# Designing a nanobody against HmoA

The target is the heme-degrading monooxygenase HmoA from Streptomycetaceae.

Target sequence: MVLEIAAMEIRAGAEDEFTAAYAEVRRSVLTHPGVHEIRLVRGVESTSRFMLLVEWEDVSTHEKFRQSEQFQTWRWTLAPYLAAPSQGEHYRDV

Starting nanobody, numbered sequentially along the chain: QVQLQESGGGLVQAGGSLRLSCAASGNIFLIDSVGWYRQAPGKEREFVAGISSVGTNLADSVKGRFTISRDNAKNTVYLQMNSLKPEDTAVYYCAAFIRGAYGAYWGQGTQVTVSS

Modelled complex:
Amino acid sequence: MVLEIAAMEIRAGAEDEFTAAYAEVRRSVLTHPGVHEIRLVRGVESTSRFMLLVEWEDVSTHEKFRQSEQFQTWRWTLAPYLAAPSQGEHYRDV
Amino acid sequence: QVQLQESGGGLVQAGGSLRLSCAASGNIFLIDSVGWYRQAPGKEREFVAGISSVGTNLADSVKGRFTISRDNAKNTVYLQMNSLKPEDTAVYYCAAFIRGAYGAYWGQGTQVTVSS
Repeated sequence: MVLEIAAMEIRAGAEDEFTAAYAEVRRSVLTHPGVHEIRLVRGVESTSRFMLLVEWEDVSTHEKFRQSEQFQTWRWTLAPYLAAPSQGEHYRDV
Repeated sequence: QVQLQESGGGLVQAGGSLRLSCAASGNIFLIDSVGWYRQAPGKEREFVAGISSVGTNLADSVKGRFTISRDNAKNTVYLQMNSLKPEDTAVYYCAAFIRGAYGAYWGQGTQVTVSS
């Protein structure tokens, strides 16, 4: 099990629309083999900053997802709301 | 860094055609998908078409009228727009997605105006 963490900066004023778009596409990601959980959390101090948290079976499972049509749809849908590109990294418990 | 330049916009009568180009430069080997978006005055930027190694996708509002294609030798993605309607009037932007990233690099946009 690995945790993907991706910081996402959202254009000021687009946060509610981003949240709605995320809700529309998250179901398809949850159905991909080896996705265990997806959470999207919003900053309290920085209300345009979000963190995407995805629990993957392993890094190779996430890399297979990145080659799928589901991944392309996911990022094409969310792109208008992001202020800049971002990438996730993978973490384990210590 | 990736830079994108759109071209091919202009004024056209309803029923006409335009071909938009999105030329990429810089670290172009990092790009694994390109999308076209449009933004009409007072509206949010909306998805029009996307192309990647796994296929293409078109928004329902443009299916049958628009096509997206790529010329890898020129590092250019095209949006062929046929049967244009006044509702297609917008600034059109291309977006380049870097391998594994969630957001995009955006071009400056090209104006498309469709008169009745």

All structures and binding effects here are model predictions, and experiments might show something different.

## The target helix around R75 and W76

The first candidate makes the change D32Q in the binder's CDR1, where D32 forms a salt bridge with target R75. It is disfavored by the calculation. Glutamine still lies against R75 and hydrogen-bonds to it, and also reaches the backbone of target R66. These neutral interactions apparently do not replace the charge pair. The starting design remains the parent sequence, the best so far and the basis for the next candidate.

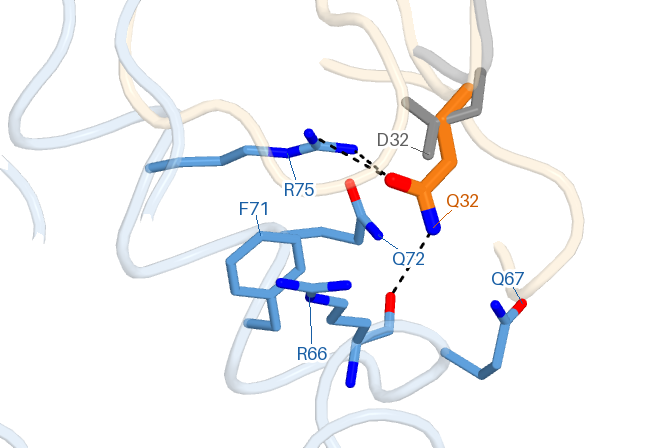
D32Q is shown with the old side chain in gray, the new one in orange, and target R66, Q67, F71, Q72 and R75 in blue. The close-ups each come from a single predicted structure, whose polar contacts are dashed; the text counts only contacts that most of the models share.

Next come I51F, N57V and F97N together. In CDR2, I51 grazes target W76 and N57 rests against it, while F97 in CDR3 covers target R75, W76 and A79. The combination is predicted to be very harmful. F51 and V57 keep similar contacts, but N97 trades the broad aromatic contact for a touch on R75 and a hydrogen bond to W76. Losing the ring is a plausible cause, though it is not isolated here.

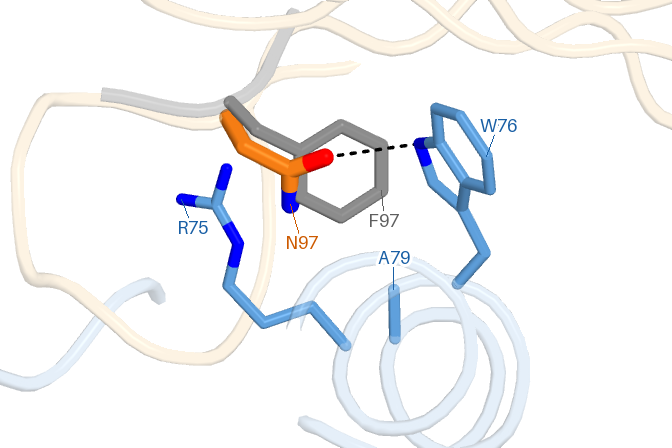
F97N is shown beside target R75, W76 and A79.

Another candidate combines D32E and F97E, both facing target R75, with Y102I. Binder Y102 nestles among target A6, M8, L52 and W74, hydrogen-bonds to target E4, and pairs its backbone with that of target S86. The modelled interface deteriorates sharply. The binder adopts a different pose, with E32 and E97 forming salt bridges to target R66, E97 also pairing with R75, and I102 finding no stable partner. The new charge pairs seem a poor exchange for the aromatic contacts.

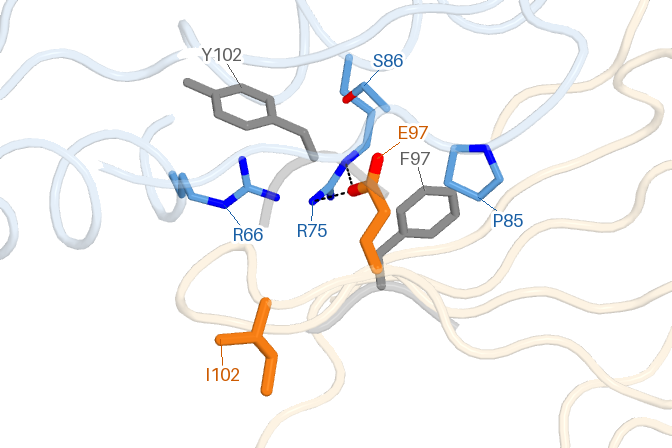
Y102I and F97E are shown with target R66, R75, P85 and S86, with the parent overlaid on the candidate's pose.

S33A removes a CDR1 hydroxyl that hydrogen-bonds to target Q72 and W76. This change is computed to be favorable and enters the parent sequence. Alanine sits against W76, and binder V54 gains contact with Q72. A buried hydroxyl must give up its bonds to water, so a small nonpolar group may suit this spot better despite the lost hydrogen bonds.

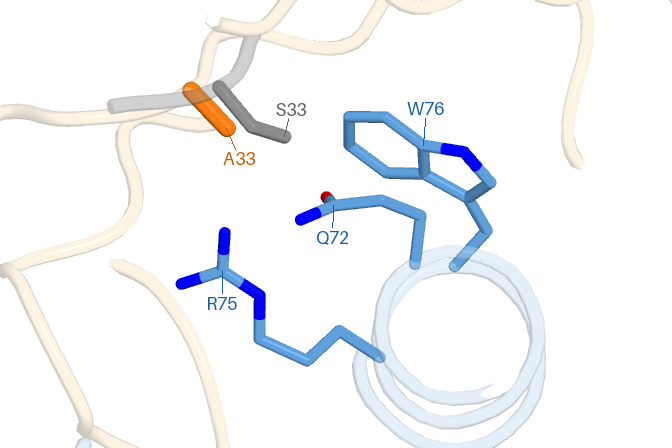
S33A is shown next to target Q72, R75 and W76.

## The pocket at E4 and the surrounding surface

Y102R puts a positive charge in place of the tyrosine that bonds to target E4 and fills the pocket beside it. It is expected to reduce affinity. Arginine makes a salt bridge with E4 and keeps the contacts with target A6, M8, L52 and S86, but loses target W74 and comes close to target R66. Repulsion from R66 and burial of a charge in a largely nonpolar pocket probably outweigh the bridge.

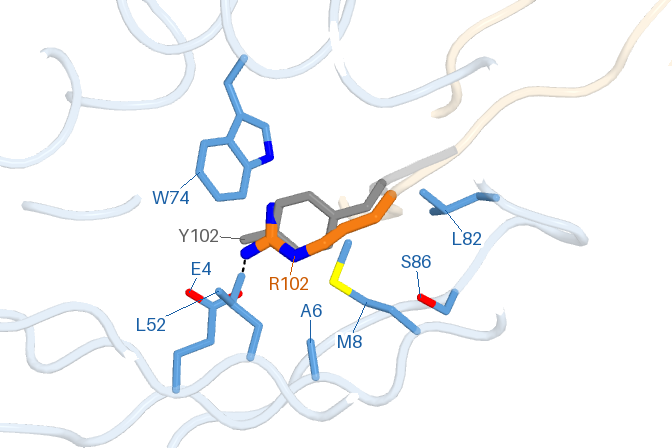
Y102R is shown among target E4, A6, M8, L52, W74 and S86.

The following candidate carries I51K and N57K, both beside target W76, and G103L. N57 hydrogen-bonds to W76 in the parent sequence, and G103 in CDR3 only brushes target A79, L82 and P85. The calculation disfavors the set. K57 touches W76 without the hydrogen bond. L103 meets P85, while binder Y105 loses P85 and binder Y102 loses target M8. The leucine may crowd its own loop, although the lysines could also contribute.

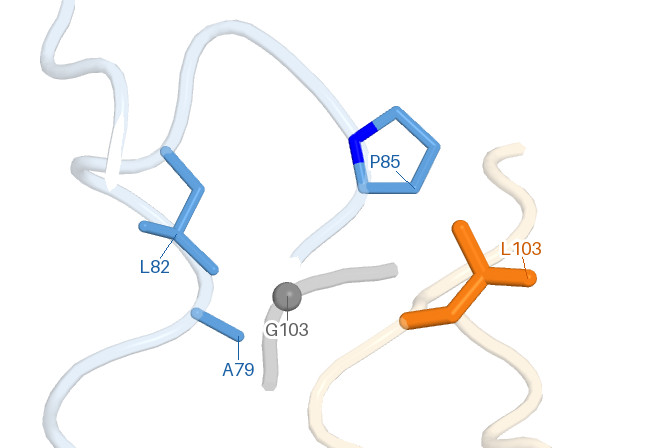
G103L is shown with target A79, L82 and P85.

N57Q, F97L and Y102R together alter the binder's hydrogen bond to target W76, its ring against that helix and its tyrosine in the pocket. The result is computed to be strongly unfavorable. No reliable pose emerges, so new contacts cannot be assigned. Y102R alone carries a smaller predicted penalty, which suggests that the helix-facing changes add to it.

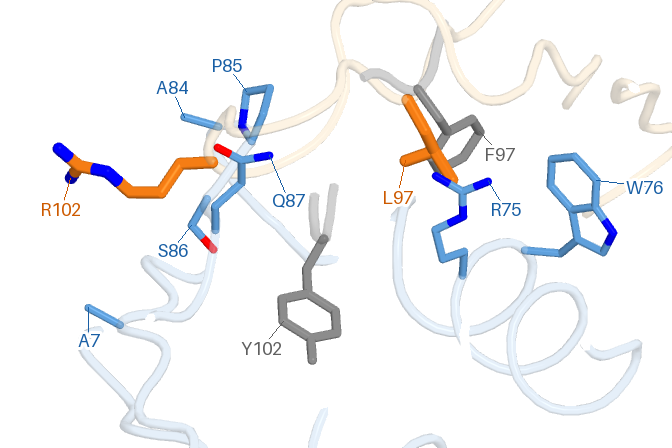
Y102R and F97L are overlaid on the parent's pose, near target A7, R75, W76, P85 and S86.

Within CDR3, the next changes are R99N, G100A and Y102W. The R99 backbone bonds to target Q87, G100 skims target R66, R75 and Q87, and Y102 occupies the pocket. The modelled interface deteriorates. N99 loses its bond, and A100 meets R66. W102 contacts target M8, L52, F71 and W74, but no longer A6 or E4. Tryptophan may fit less well because it lacks the hydroxyl that reaches E4, but its effect cannot be separated from the others.

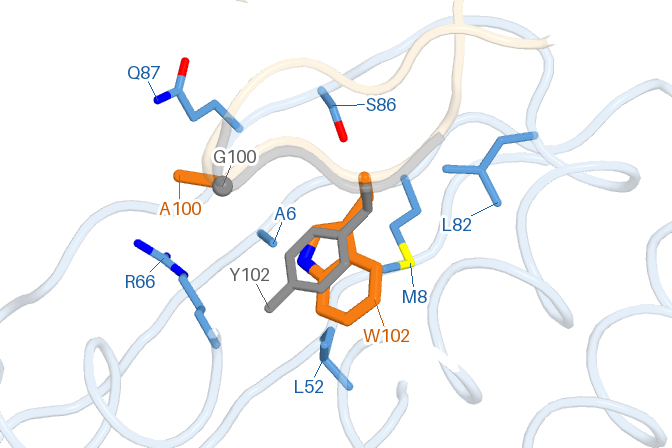
Y102W and G100A are shown with target A6, M8, L52, R66, S86 and Q87.

D32S, G50A and Y105A span all three binder loops. D32 pairs with target R75, G50 lies just at the edge of target W76, and Y105 leans on target P85. This candidate is predicted to be very harmful, and the binder cannot be placed with confidence. Losing the salt bridge or crowding W76 might be responsible, but there are no contacts to test either idea.

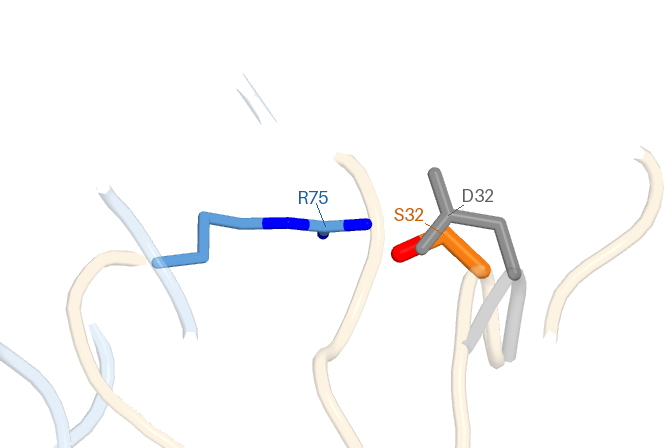
D32S is overlaid on the parent's pose beside target R75.

## CDR2 and the CDR3 rim near Q87

N57D gives a negative charge to the binder residue that touches and hydrogen-bonds to target W76. It is expected to enhance affinity, and joins S33A in the parent sequence. Aspartate keeps both interactions. Elsewhere, binder A33 reaches target R75, binder S53 bonds to target Q67, and the backbone of binder A101 bonds to target R66, while binder Y102 loses target W74. The local contacts do not explain the gain, which may come from a subtle resettling of the interface.

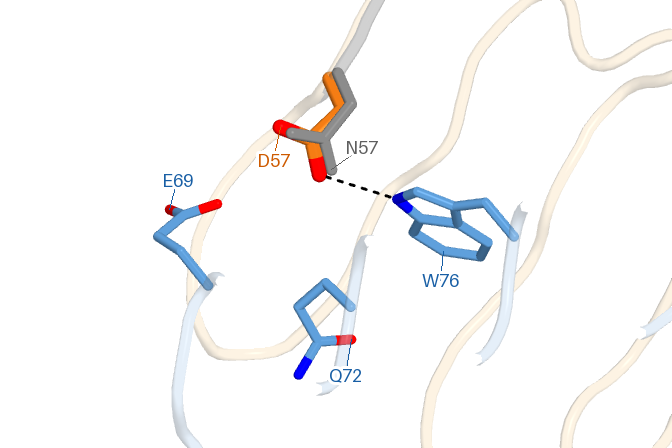
N57D is shown with target E69, Q72 and W76.

D57I then replaces that aspartate, accompanied by G100H and A101Y. Binder G100 has only glancing contacts, while A101 touches target Q87 and makes the backbone bond to target R66. The set is computed to be unfavorable. H100 meets R66 and Y101 spreads over target P85, S86 and Q87, but the hydrogen bonds to target W76, R66 and Q67 disappear. The added surface apparently fails to offset these losses.

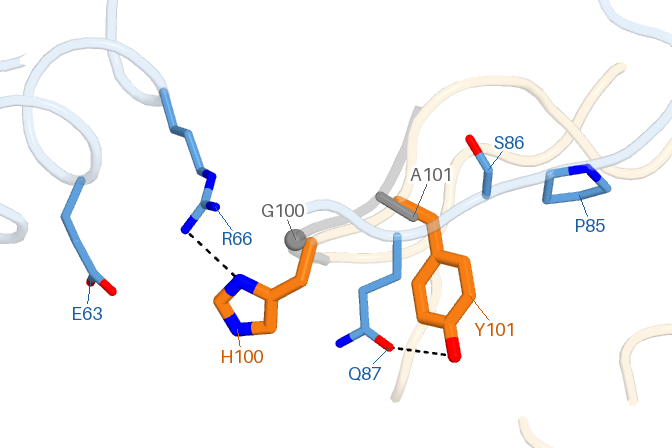
A101Y and G100H are shown with target E63, R66, P85, S86 and Q87.

A further candidate makes V54D, G100Q and A101L. In CDR2, V54 lies against target Q67 and Q72, while the two CDR3 residues border target R66 and Q87. The combination is predicted to be harmless but no help, so the parent sequence stays. L101 extends across target P85, S86 and Q87, Q100 makes little contact, and D54 largely withdraws from its partners. A gain in CDR3 may cancel a loss in CDR2.

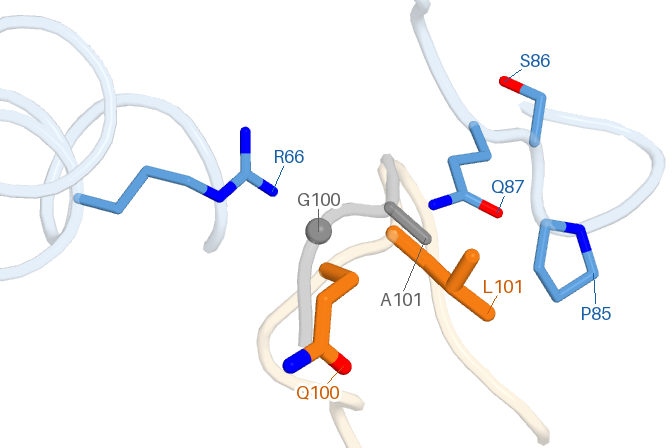
A101L and G100Q are shown beside target R66, P85, S86 and Q87.

G100Q and A101L appear again, now with Y105E, which replaces the ring resting on target P85. The modelled interface improves, and all three changes are carried forward. L101 keeps the backbone bond to target R66 and covers target S86 and Q87, while binder Y102 gains target F71. Q100 and E105 hardly engage the target. The difference from the previous candidate could reflect keeping V54, adding E105, or both.

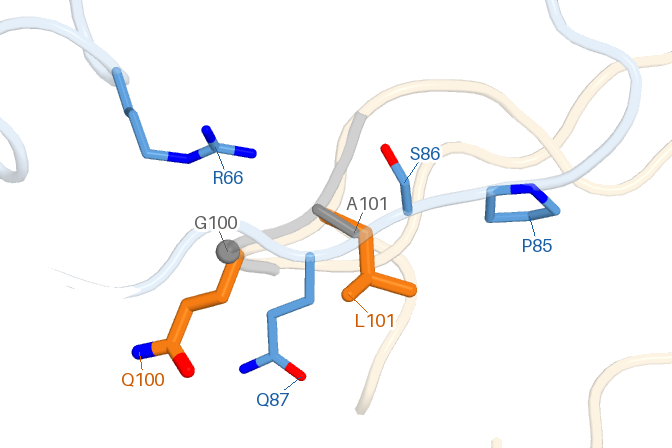
A101L and G100Q in this candidate are shown with target R66, P85, S86 and Q87.

L101Y enlarges the binder side chain lying over target S86 and Q87. The calculation is essentially indifferent, and leucine stays. Tyrosine preserves the backbone bond to target R66, reaches target P85 and hydrogen-bonds to Q87. This rim seems to accept either large side chain, with little reward for the extra contacts.

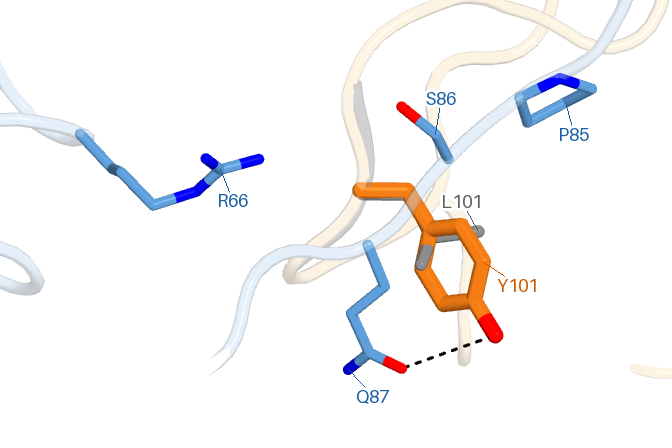
L101Y is shown against target R66, P85, S86 and Q87.

The next set is L30S, V54D and D57S. Binder L30 has no lasting target contact, V54 touches target Q67, E69 and Q72, and D57 bonds to target W76. These changes are expected to reduce affinity. S57 preserves the W76 interactions, but D54 makes only faint contact and binder S53 loses its bond to Q67. An acid near E69 may be unwelcome, and removing the charge at position 57 may also matter.

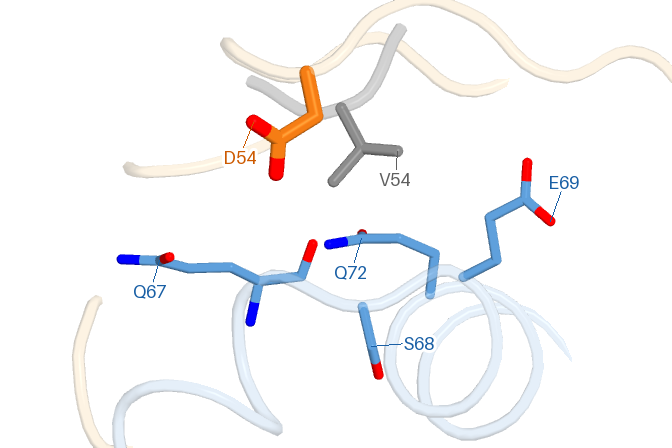
V54D is shown with target Q67, S68, E69 and Q72.

## Side-chain size at the pocket and helix

Y102L exchanges the pocket tyrosine, now touching target E4, A6, M8, L52 and F71, for a smaller aliphatic residue. It is disfavored by the calculation. Leucine retains only the M8 contact and the backbone pairing with target S86. Hydrophobicity alone appears insufficient, probably because leucine neither fills the pocket nor bonds to E4.

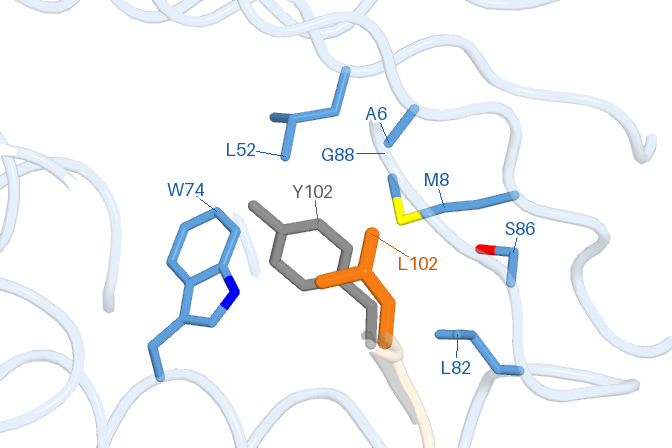
Y102L is shown among target A6, M8, L52, W74, L82 and S86.

G35Y adds a large ring at a CDR1 glycine that just grazes target W76. The change is predicted to be very harmful, and no dependable pose is found. A likely inference is that glycine leaves room for W76, so a residue with almost no contacts can still matter.

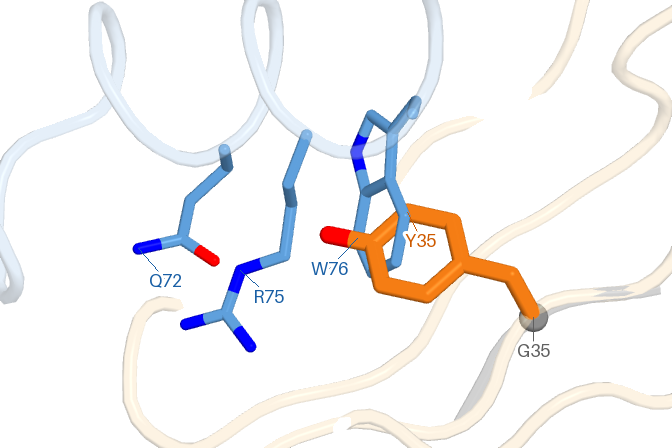
G35Y is overlaid on the parent's pose near target Q72, R75 and W76.

F97W enlarges the binder ring covering target R75, W76 and A79. It is computed to be strongly unfavorable. Tryptophan touches the same residues, and binder S52 gains a hydrogen bond to target Q72, but the bonds from binder S53 to target Q67 and from binder L101 to target R66 are lost. The larger ring may shift the neighboring loops, though the contacts hardly explain so large a penalty.

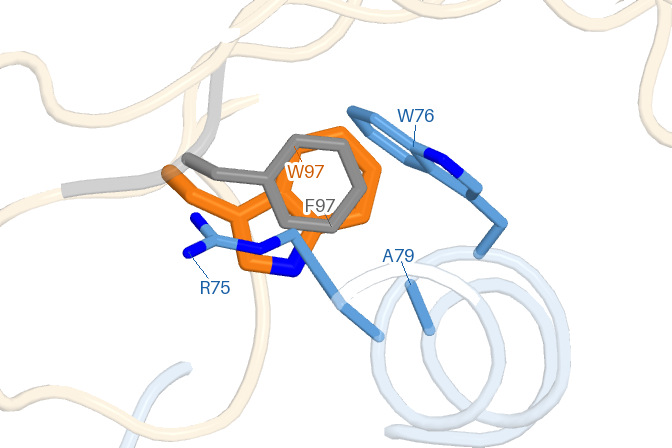
F97W is shown against target R75, W76 and A79.

## The whole interface

The best design carries S33A, N57D, G100Q, A101L and Y105E. The calculation strongly favors it over the starting nanobody, and its interface is predicted with confidence.

Final sequence: QVQLQESGGGLVQAGGSLRLSCAASGNIFLIDAVGWYRQAPGKEREFVAGISSVGTDLADSVKGRFTISRDNAKNTVYLQMNSLKPEDTAVYYCAAFIRQLYGAEWGQGTQVTVSS

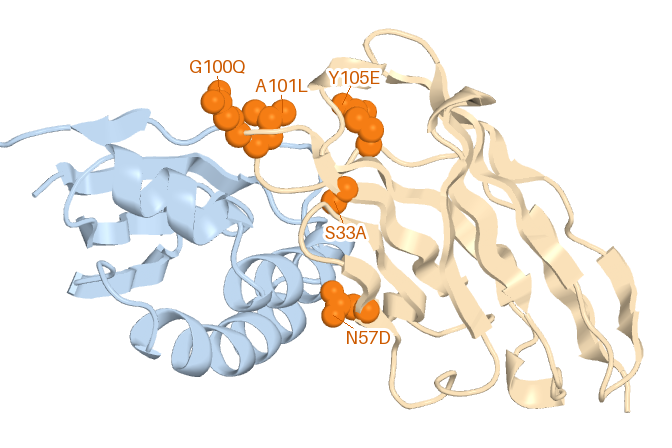
The final complex is shown with the target in pale blue, the binder in pale orange, and side chains that differ from the start as orange spheres.

The predictions favor a binder that both fills the target pocket beside E4 and fits closely around the helix bearing R75 and W76. For the pocket, they favor tyrosine at binder position 102, with a ring for the nonpolar walls and a hydroxyl for E4. Along the helix, they favor phenylalanine at binder position 97, aspartate at 32 to pair with R75, and alanine at 33, glycine at 35 and aspartate at 57 around W76.

Binder V54 and a leucine or tyrosine at 101 suit the edges, although their individual benefits are less certain. Framework residues Y37, F47 and W106 add aromatic contacts around target W76, A79 and P80, and binder E44 pairs with target R11, but no candidate tests them.

The predictions argue against neutralizing binder D32, adding a large side chain at 35, enlarging or removing the ring at 97, and placing a charged or smaller aliphatic residue at 102. On this target, an added salt bridge or hydrogen bond is not predicted to make up for a poorer fit at the pocket or helix.